Side-chain swaps in a nanobody against ribosomal protein eS6

The target is eS6, a protein of the small ribosomal subunit, from Halogranum: MADFKVVVADPDSGNTYQVDVDGQDANRFLGRSIGEEVDGAAVGLDEFTLELTGGSDKAGRPMRKDIAGPNLKEVLLEGGVGYEPSRDGERKRITVRGREVSEETVQINVKALGDGDVATALGEGDAEDEGEDADE

The starting binder is a nanobody: EVQLVESGGGLVQAGGSLRLSCAASGFTFSTQIMYWYRQAPGKEREWVAAIYAGGRTDYADSVKGRFTISRDNSKNTVYLQMNSLKPEDTAVYYCNVLARTESGSYRRYWGQGTQVTVSS

Structure prediction before any mutation:
């Protein structure tokens, strides 16, 4: 059963928002890869399209765009996603996840593509006059 | 707990009208965007309309000019007025809300749906 934490970046504001998805919404991400687009309706952002930019699996292993499919692969890294070297030029064998979202994925990073304001679309911007939290 | 209960569905002839209602509870209704979706048999659920807390509305191209979303904050109810109905509008209609959980994440909540059937 797929459950994802989708981290939505708004490139215009620089803010990020976490949306928990499961069920039919989560299924819309299965099989998609870093660099591909998913309809923002999957996270309640109907005005937006989401571009997958990264993610991680249950063990915290990062997804890498340059590795096809959803499976683990050992790679030799000098730096980048999944490895920070202790010295310049150092390489280490690291297990990473391919670029395709699967049931092993836990977190999916996306950026919102569209003209609207992500905070408003999530309902935060419309609360300024209502004071949902302000009465307390 | 968030609860959404749709009503107002039924059988109607093409060209007819129906008004759907969605009664909401378990969250602060007046500050949240409310949505209508629909799902025809064998198809994916599709977005139909949204109404923002400030009253802005948006519609899918397939229903623009025929459907009107509205809300009554005093009754915690969102409505979908469907006019000029076509057989392709036949579906189960769902309302939903994207609401913030205790952890600060957002989560989508769905009602049980109401069946709309448009005969030719």
């Amino acid at each position: 059963m797929a459950d994802f934490k989708v981290v939505v970046a708004d490139p215009d504001s620089g803010n990020t928002y976490q949306v928990d998805v499961d069920g039919q919404d989560a299924n819309r991400f299965l099989g998609r890869s870093i660099g591909e687009e998913v309809d923002g309706a999957a996270v309640g952002l109907d005005e937006f399209t989401l571009e997958l930019t990264g993610g991680s699996d249950k063990a915290g292993r990062p997804m890498r765009k340059d590795i096809a499919g959803p499976n683990l692969k050992e790679v030799l890294l000098e730096g980048g996603v999944g490895y920070e070297p202790s010295r310049d030029g150092e390489r280490k064998r690291i297990t990473v996840r391919g670029r395709e979202v699967s049931e092993e994925t836990v977190q999916i990073n996306v950026k919102a593509l569209g003209d609207g304001d992500v905070a408003t679309a999530l309902g935060e911007g419309d609360a300024e006059d209502e004071g949902e939290d302000a009465d307390e | 707990e968030v609860q959404l209960v749709e009503s107002g569905g039924g059988l109607v002839q093409a060209g007819g009208s129906l008004r759907l209602s969605c009664a909401a509870s378990g969250f602060t209704f007046s500050t949240q965007i409310m949505y209508w979706y629909r799902q025809a048999p064998g198809k994916e659920r599709e977005w139909v309309a949204a109404i923002y807390a400030g009253g802005r509305t948006d519609y899918a191209d397939s229903v623009k000019g025929r459907f009107t979303i509205s809300r009554d904050n005093s009754k915690n109810t969102v409505y979908l007025q469907m006019n000029s109905l076509k057989p392709e509008d036949t579906a189960v209609y769902y309302c939903n809300v994207l609401a913030r959980t205790e952890s600060g994440s957002y989560r989508r909540y769905w009602g049980q749906g109401t069946q709309v059937t448009v005969s030719s």

Numbering runs sequentially along each chain and follows no antibody scheme. The structures are computed rather than measured, and so is every verdict on whether a swap strengthens, weakens or preserves binding.

The site is decidedly acidic. It takes in the target's strand from Tyr17 to Asp20, nearby Asp22, Gln24 and Asp25, the stretch from Ala41 to Glu47, and a helix that ends at Leu122 and runs into a carboxylate-rich tail. Among these charges, Val19, Val43 and Leu122 offer some hydrophobic surface. In the starting model, the binder's CDR3 loop pairs with the strand, while CDR1, CDR2 and part of the framework face the helix end and the target's Gly44 to Glu47. Each mutant is made from the current lead, the best design so far, and compared with it.

Mutant 1. A note on histidine in place of Arg56, in CDR2: it weakens predicted affinity for the target. The arginine only grazes the target's Glu47, yet with histidine the binder cannot be placed reliably. A shorter, mostly neutral side chain is probably a poorer partner for this acidic surface. The starting design remains the current lead.

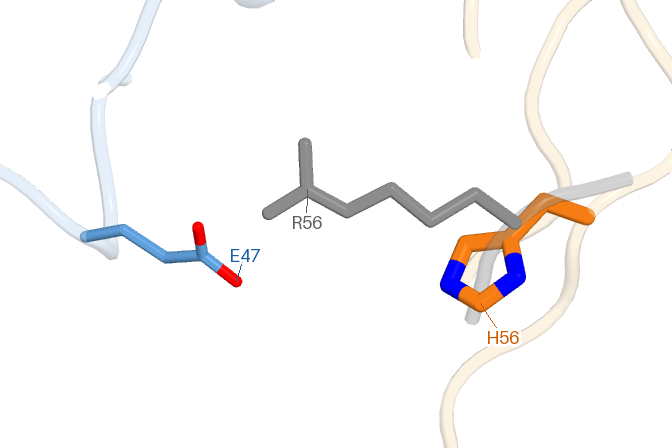
Histidine in place of Arg56 near the target's Glu47, with the old side chain in gray, the new one in orange and target residues in blue. Only one of the repeated predictions is pictured each time, with dashes for its possible hydrogen bonds; some don't hold up in repeat predictions, and the text doesn't count them.

Mutant 2. When arginine goes in place of Thr31, in CDR1, modelled binding improves. Both side chains merely brush the target's Gly123, so the local contacts do not explain the gain. Elsewhere, the binder's Ser105 picks up a hydrogen bond to the target's Asp20, and its Arg108 a salt bridge to the target's Asp46. A positive charge near the acidic tail may also help. This mutant becomes the current lead.

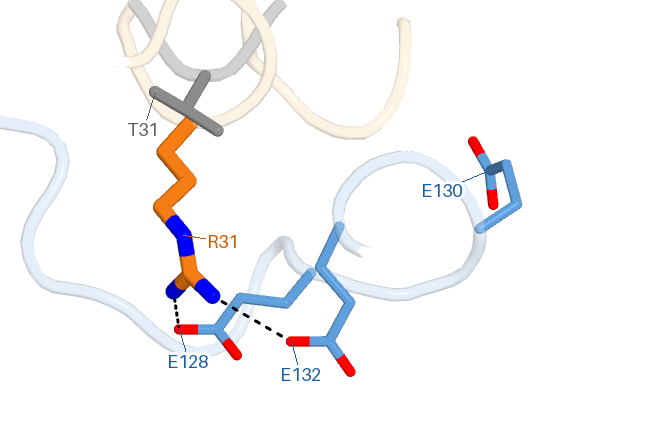
Arginine in place of Thr31, with the target's Glu128, Glu130 and Glu132.

Mutant 3. With lysine in place of Arg56, the expected effect on affinity is detrimental. In the current lead, Arg56 forms a salt bridge with the target's Glu47, whereas the lysine mutant has no well-defined binding mode. Lysine keeps the charge, so taken with the histidine result, this suggests that arginine's reach and broad, hydrogen-bonding guanidinium group matter too. Arg56 stays.

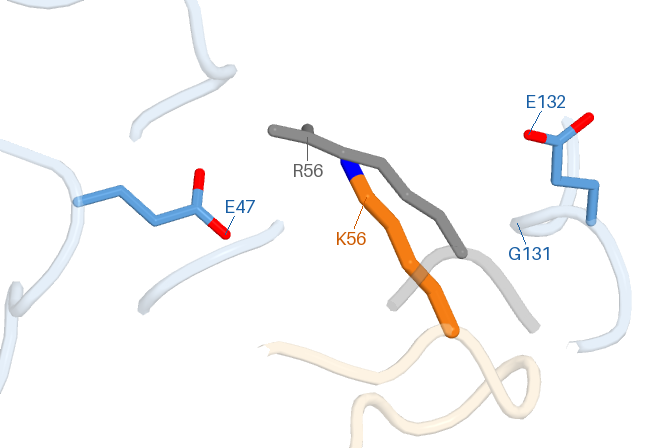
Lysine in place of Arg56, with the target's Glu47, Gly131 and Glu132.

Mutant 4. Here leucine in place of Gln32, in CDR1, lowers predicted binding. The glutamine hydrogen-bonds to the backbone of the target's Leu122, at the end of the helix. Leucine has similar bulk but no polar group to offer, which may be why the binder's position becomes uncertain. The swap is dropped.

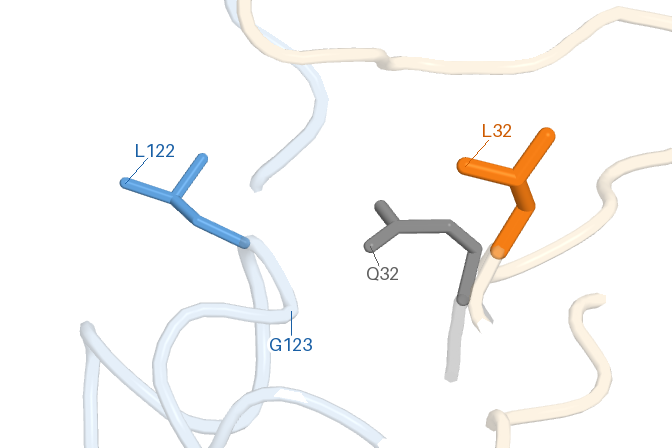
Leucine in place of Gln32, with the target's Leu122 and Gly123.

Mutant 5. As for phenylalanine in place of Tyr52, in CDR2, it leaves computed affinity about as it is. The tyrosine hydrogen-bonds to the target's Glu47, and phenylalanine rests against that residue instead. The binder's Tyr35 gains a hydrogen bond to the target's Gly44 backbone, and its Trp47 gains one to the target's Asp46, which loses its salt bridge with the binder's Arg108. These changes may roughly cancel. The current lead keeps Tyr52.

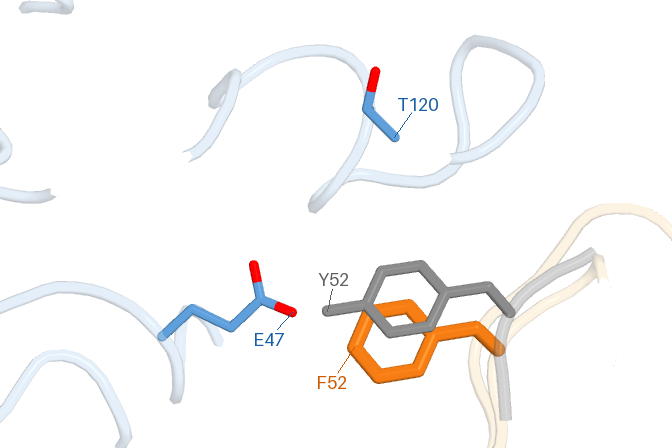
Phenylalanine in place of Tyr52, with the target's Glu47 and Thr120.

Mutant 6. When tyrosine is introduced in place of Thr28, in CDR1, predicted binding declines. Neither residue makes a lasting contact with the target, so the interface offers no explanation. The larger side chain might disturb the loop, but that is a guess. Thr28 is retained.

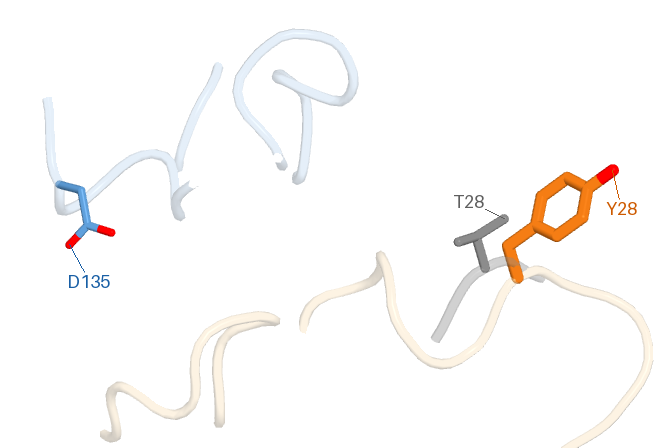
Tyrosine in place of Thr28, with the target's Asp135.

Mutant 7. The computed effect on affinity of arginine in place of Leu98, in CDR3, is severely detrimental. The leucine lies against the target's Gly44 and Leu122, and with arginine no convincing complex emerges. Acidic as the target is overall, this spot is nonpolar, and burying a long, charged side chain here is likely to be costly. The current lead is unchanged.

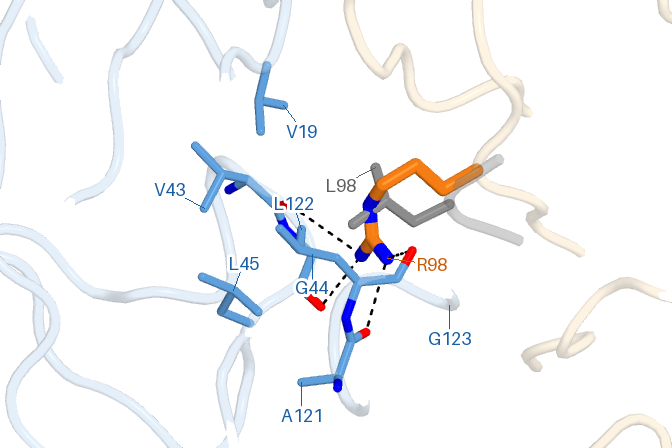
Arginine in place of Leu98, with target residues including Val19, Val43, Gly44 and Leu122.

Mutant 8. Here valine in place of Leu98 raises predicted binding by a wide margin. Valine stays against the target's Gly44 but gives up Leu122. The binder's framework Glu44 now meets the target's Gln24, while the target's Asp46 loses its hydrogen bond from the binder's Tyr37 and its salt bridge with Arg108. That exchange does not obviously account for so large a gain. Perhaps a smaller side chain that is still nonpolar lets the surfaces seat better. This mutant, carrying Arg31 and Val98, becomes the current lead.

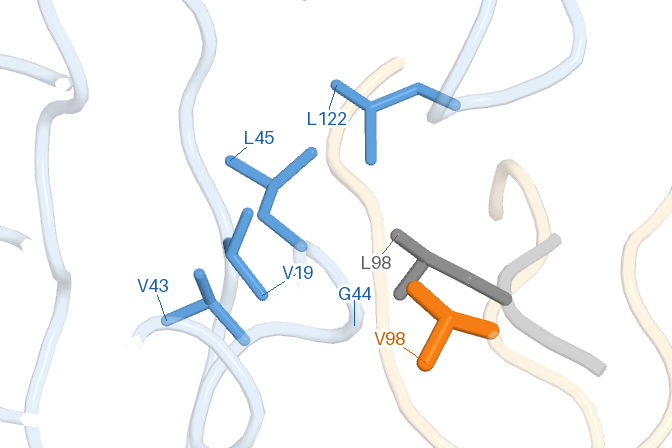
Valine in place of Leu98, with the target's Val19, Val43, Gly44, Leu45 and Leu122.

Mutant 9. A note on tyrosine in place of Arg108, in CDR3: it greatly weakens modelled affinity. The arginine forms a salt bridge with the target's Asp25 and a hydrogen bond to the backbone of its Ala41. The mutant has no dependable placement, presumably because a rigid, neutral ring cannot reproduce that arrangement. Arg108 stays.

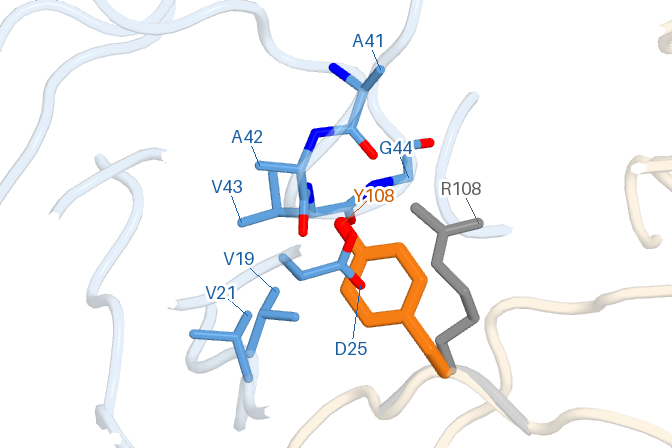
Tyrosine in place of Arg108, laid onto the earlier design's pose, with target residues including Asp25 and Ala41.

Mutant 10. When glutamine goes in place of Arg108, predicted binding falls steeply. Glutamine is flexible and can donate hydrogen bonds, but it is shorter and cannot form the salt bridge to the target's Asp25, and again the complex is ill defined. Both swaps at this position point to a need for charge, reach or both. This one is also discarded.

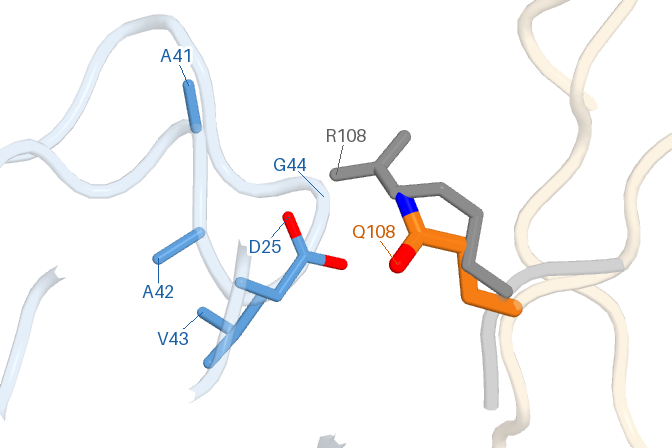
Glutamine in place of Arg108, laid onto the earlier design's pose, with the target's Asp25 and Ala41 to Gly44.

Mutant 11. With asparagine in place of Tyr35, in CDR1, the expected effect on affinity is strongly detrimental. The tyrosine hydrogen-bonds to the target's Gly44 backbone and to Asp46, and also leans on that aspartate. Asparagine is polar but probably too short to span the gap, and the binder finds no clear position. Tyr35 is kept.

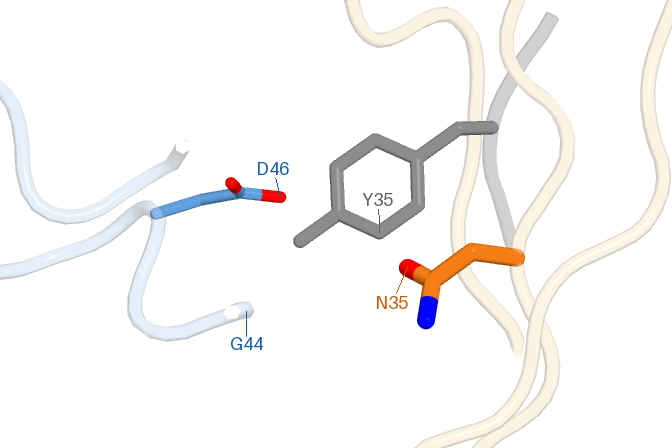
Asparagine in place of Tyr35, with the target's Gly44 and Asp46.

Mutant 12. Here phenylalanine in place of Tyr106, in CDR3, raises computed binding. Either ring nestles among the target's Tyr17, Val19, Leu122 and Glu124, while the main chain hydrogen-bonds to the target's backbone at Gln18 and Asp20. Only the hydroxyl's bond to Glu124 is lost. It may be that this bond never repays the cost of stripping water from the hydroxyl in a largely hydrophobic setting. Phe106 joins Arg31 and Val98 in the current lead.

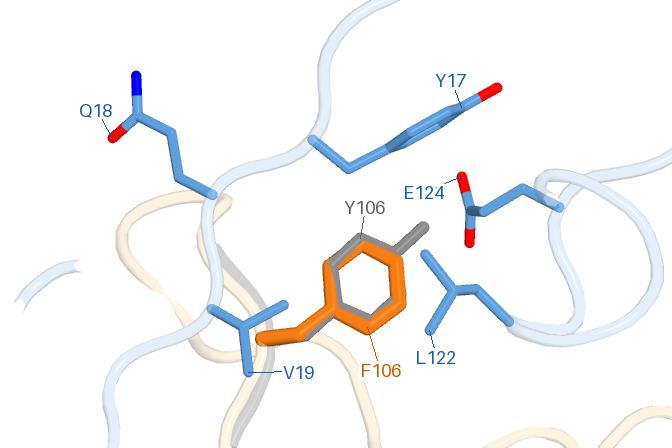
Phenylalanine in place of Tyr106, with the target's Tyr17, Gln18, Val19, Leu122 and Glu124.

Mutant 13. As for aspartate in place of Ser105, in CDR3, it sharply weakens predicted affinity. The serine sits against the target's Gln18 and hydrogen-bonds to its Asp20. Aspartate would set one carboxylate beside another, and that repulsion is the likely reason no trustworthy complex appears. Ser105 remains.

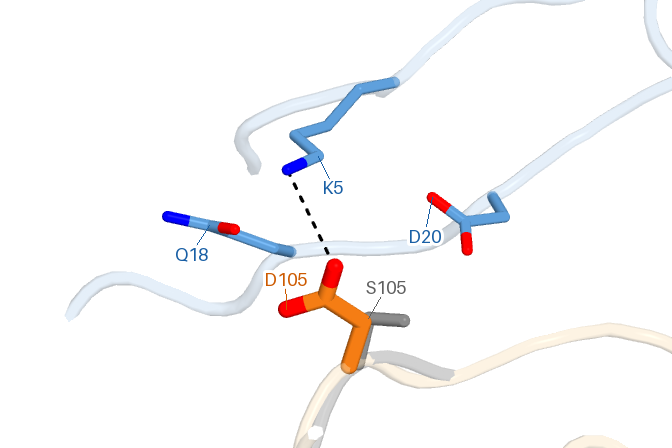
Aspartate in place of Ser105, with the target's Lys5, Gln18 and Asp20.

Mutant 14. When isoleucine is introduced in place of Arg31, modelled binding declines steeply. In the current lead, the arginine lies along the target's Gly123 and hydrogen-bonds to the backbone of Gly123 and Gly125. Isoleucine scarcely reaches Gly123, and new packing between the binder's Arg108 and the target's Asp25 does not make up the difference. With threonine and isoleucine both trailing arginine, this position seems to favor a long, positive hydrogen-bond donor. Arg31 is retained.

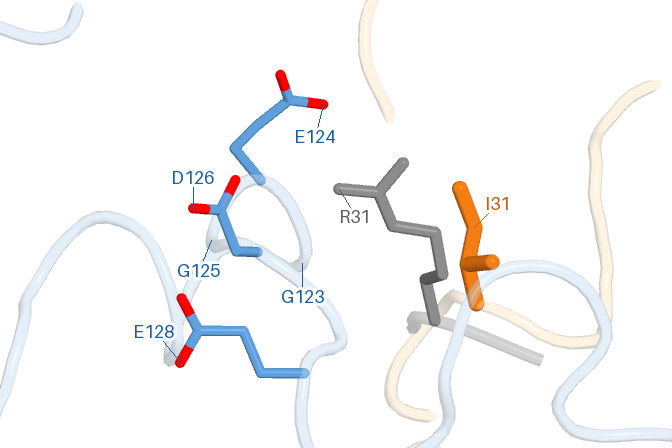
Isoleucine in place of Arg31, with the target's Gly123 to Asp126 and Glu128.

Mutant 15. The predicted effect on affinity of leucine in place of Phe106 is heavily detrimental. The ring covers the target's Tyr17, Val19, Leu122 and Glu124, right beside the backbone pairing, and with leucine the binding mode is unresolved. Since tyrosine and phenylalanine both fit here, a broad aromatic face appears to matter beyond simple hydrophobicity. Phe106 stays.

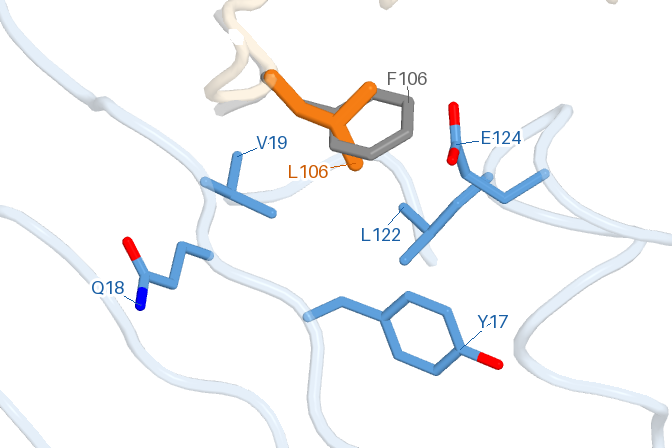
Leucine in place of Phe106, with the target's Tyr17, Gln18, Val19, Leu122 and Glu124.

The best design overall is mutant 12, with arginine in place of Thr31, valine in place of Leu98 and phenylalanine in place of Tyr106. Its interface is modelled with confidence, and it is predicted to bind far better than the starting nanobody.

Its sequence is: EVQLVESGGGLVQAGGSLRLSCAASGFTFSRQIMYWYRQAPGKEREWVAAIYAGGRTDYADSVKGRFTISRDNSKNTVYLQMNSLKPEDTAVYYCNVVARTESGSFRRYWGQGTQVTVSS

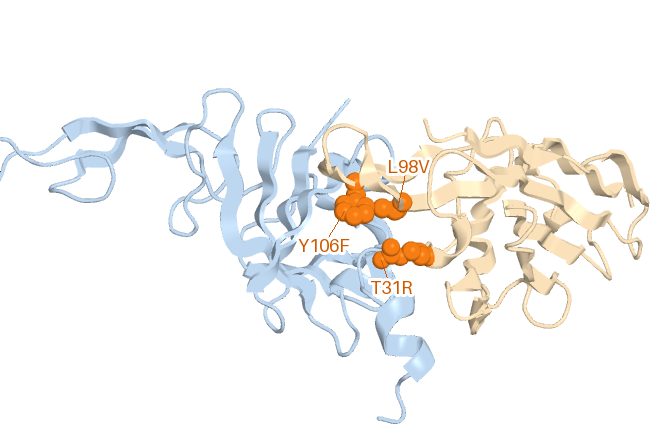
The whole final complex, with the target in pale blue, the binder in pale orange and the side chains that differ from the start as orange spheres.

Against this target, the predictions favor a snug nonpolar center. Binder position 106 does best with phenylalanine, its ring on the target's Val19 and Leu122 and its backbone paired with the target's strand. Position 98 prefers a compact valine, which in the final model touches the target's Val43 and Gly44.

Around that center, they favor arginines: binder position 108 for the target's Asp25, 56 for Glu47, and 31 for the backbone at the start of the tail. The binder's Arg100 and Arg107 also pair with the target's Glu124 and Asp22, though neither is tested by a swap. The binder's hydrogen-bonding Gln32, Tyr35 and Ser105 are worth keeping, while position 52 accepts tyrosine or phenylalanine. The predictions argue against a charge in the nonpolar center, a carboxylate next to the target's Asp20, small substitutes for the rings at 35 and 106, and trading away the tested arginines, even for lysine at position 56.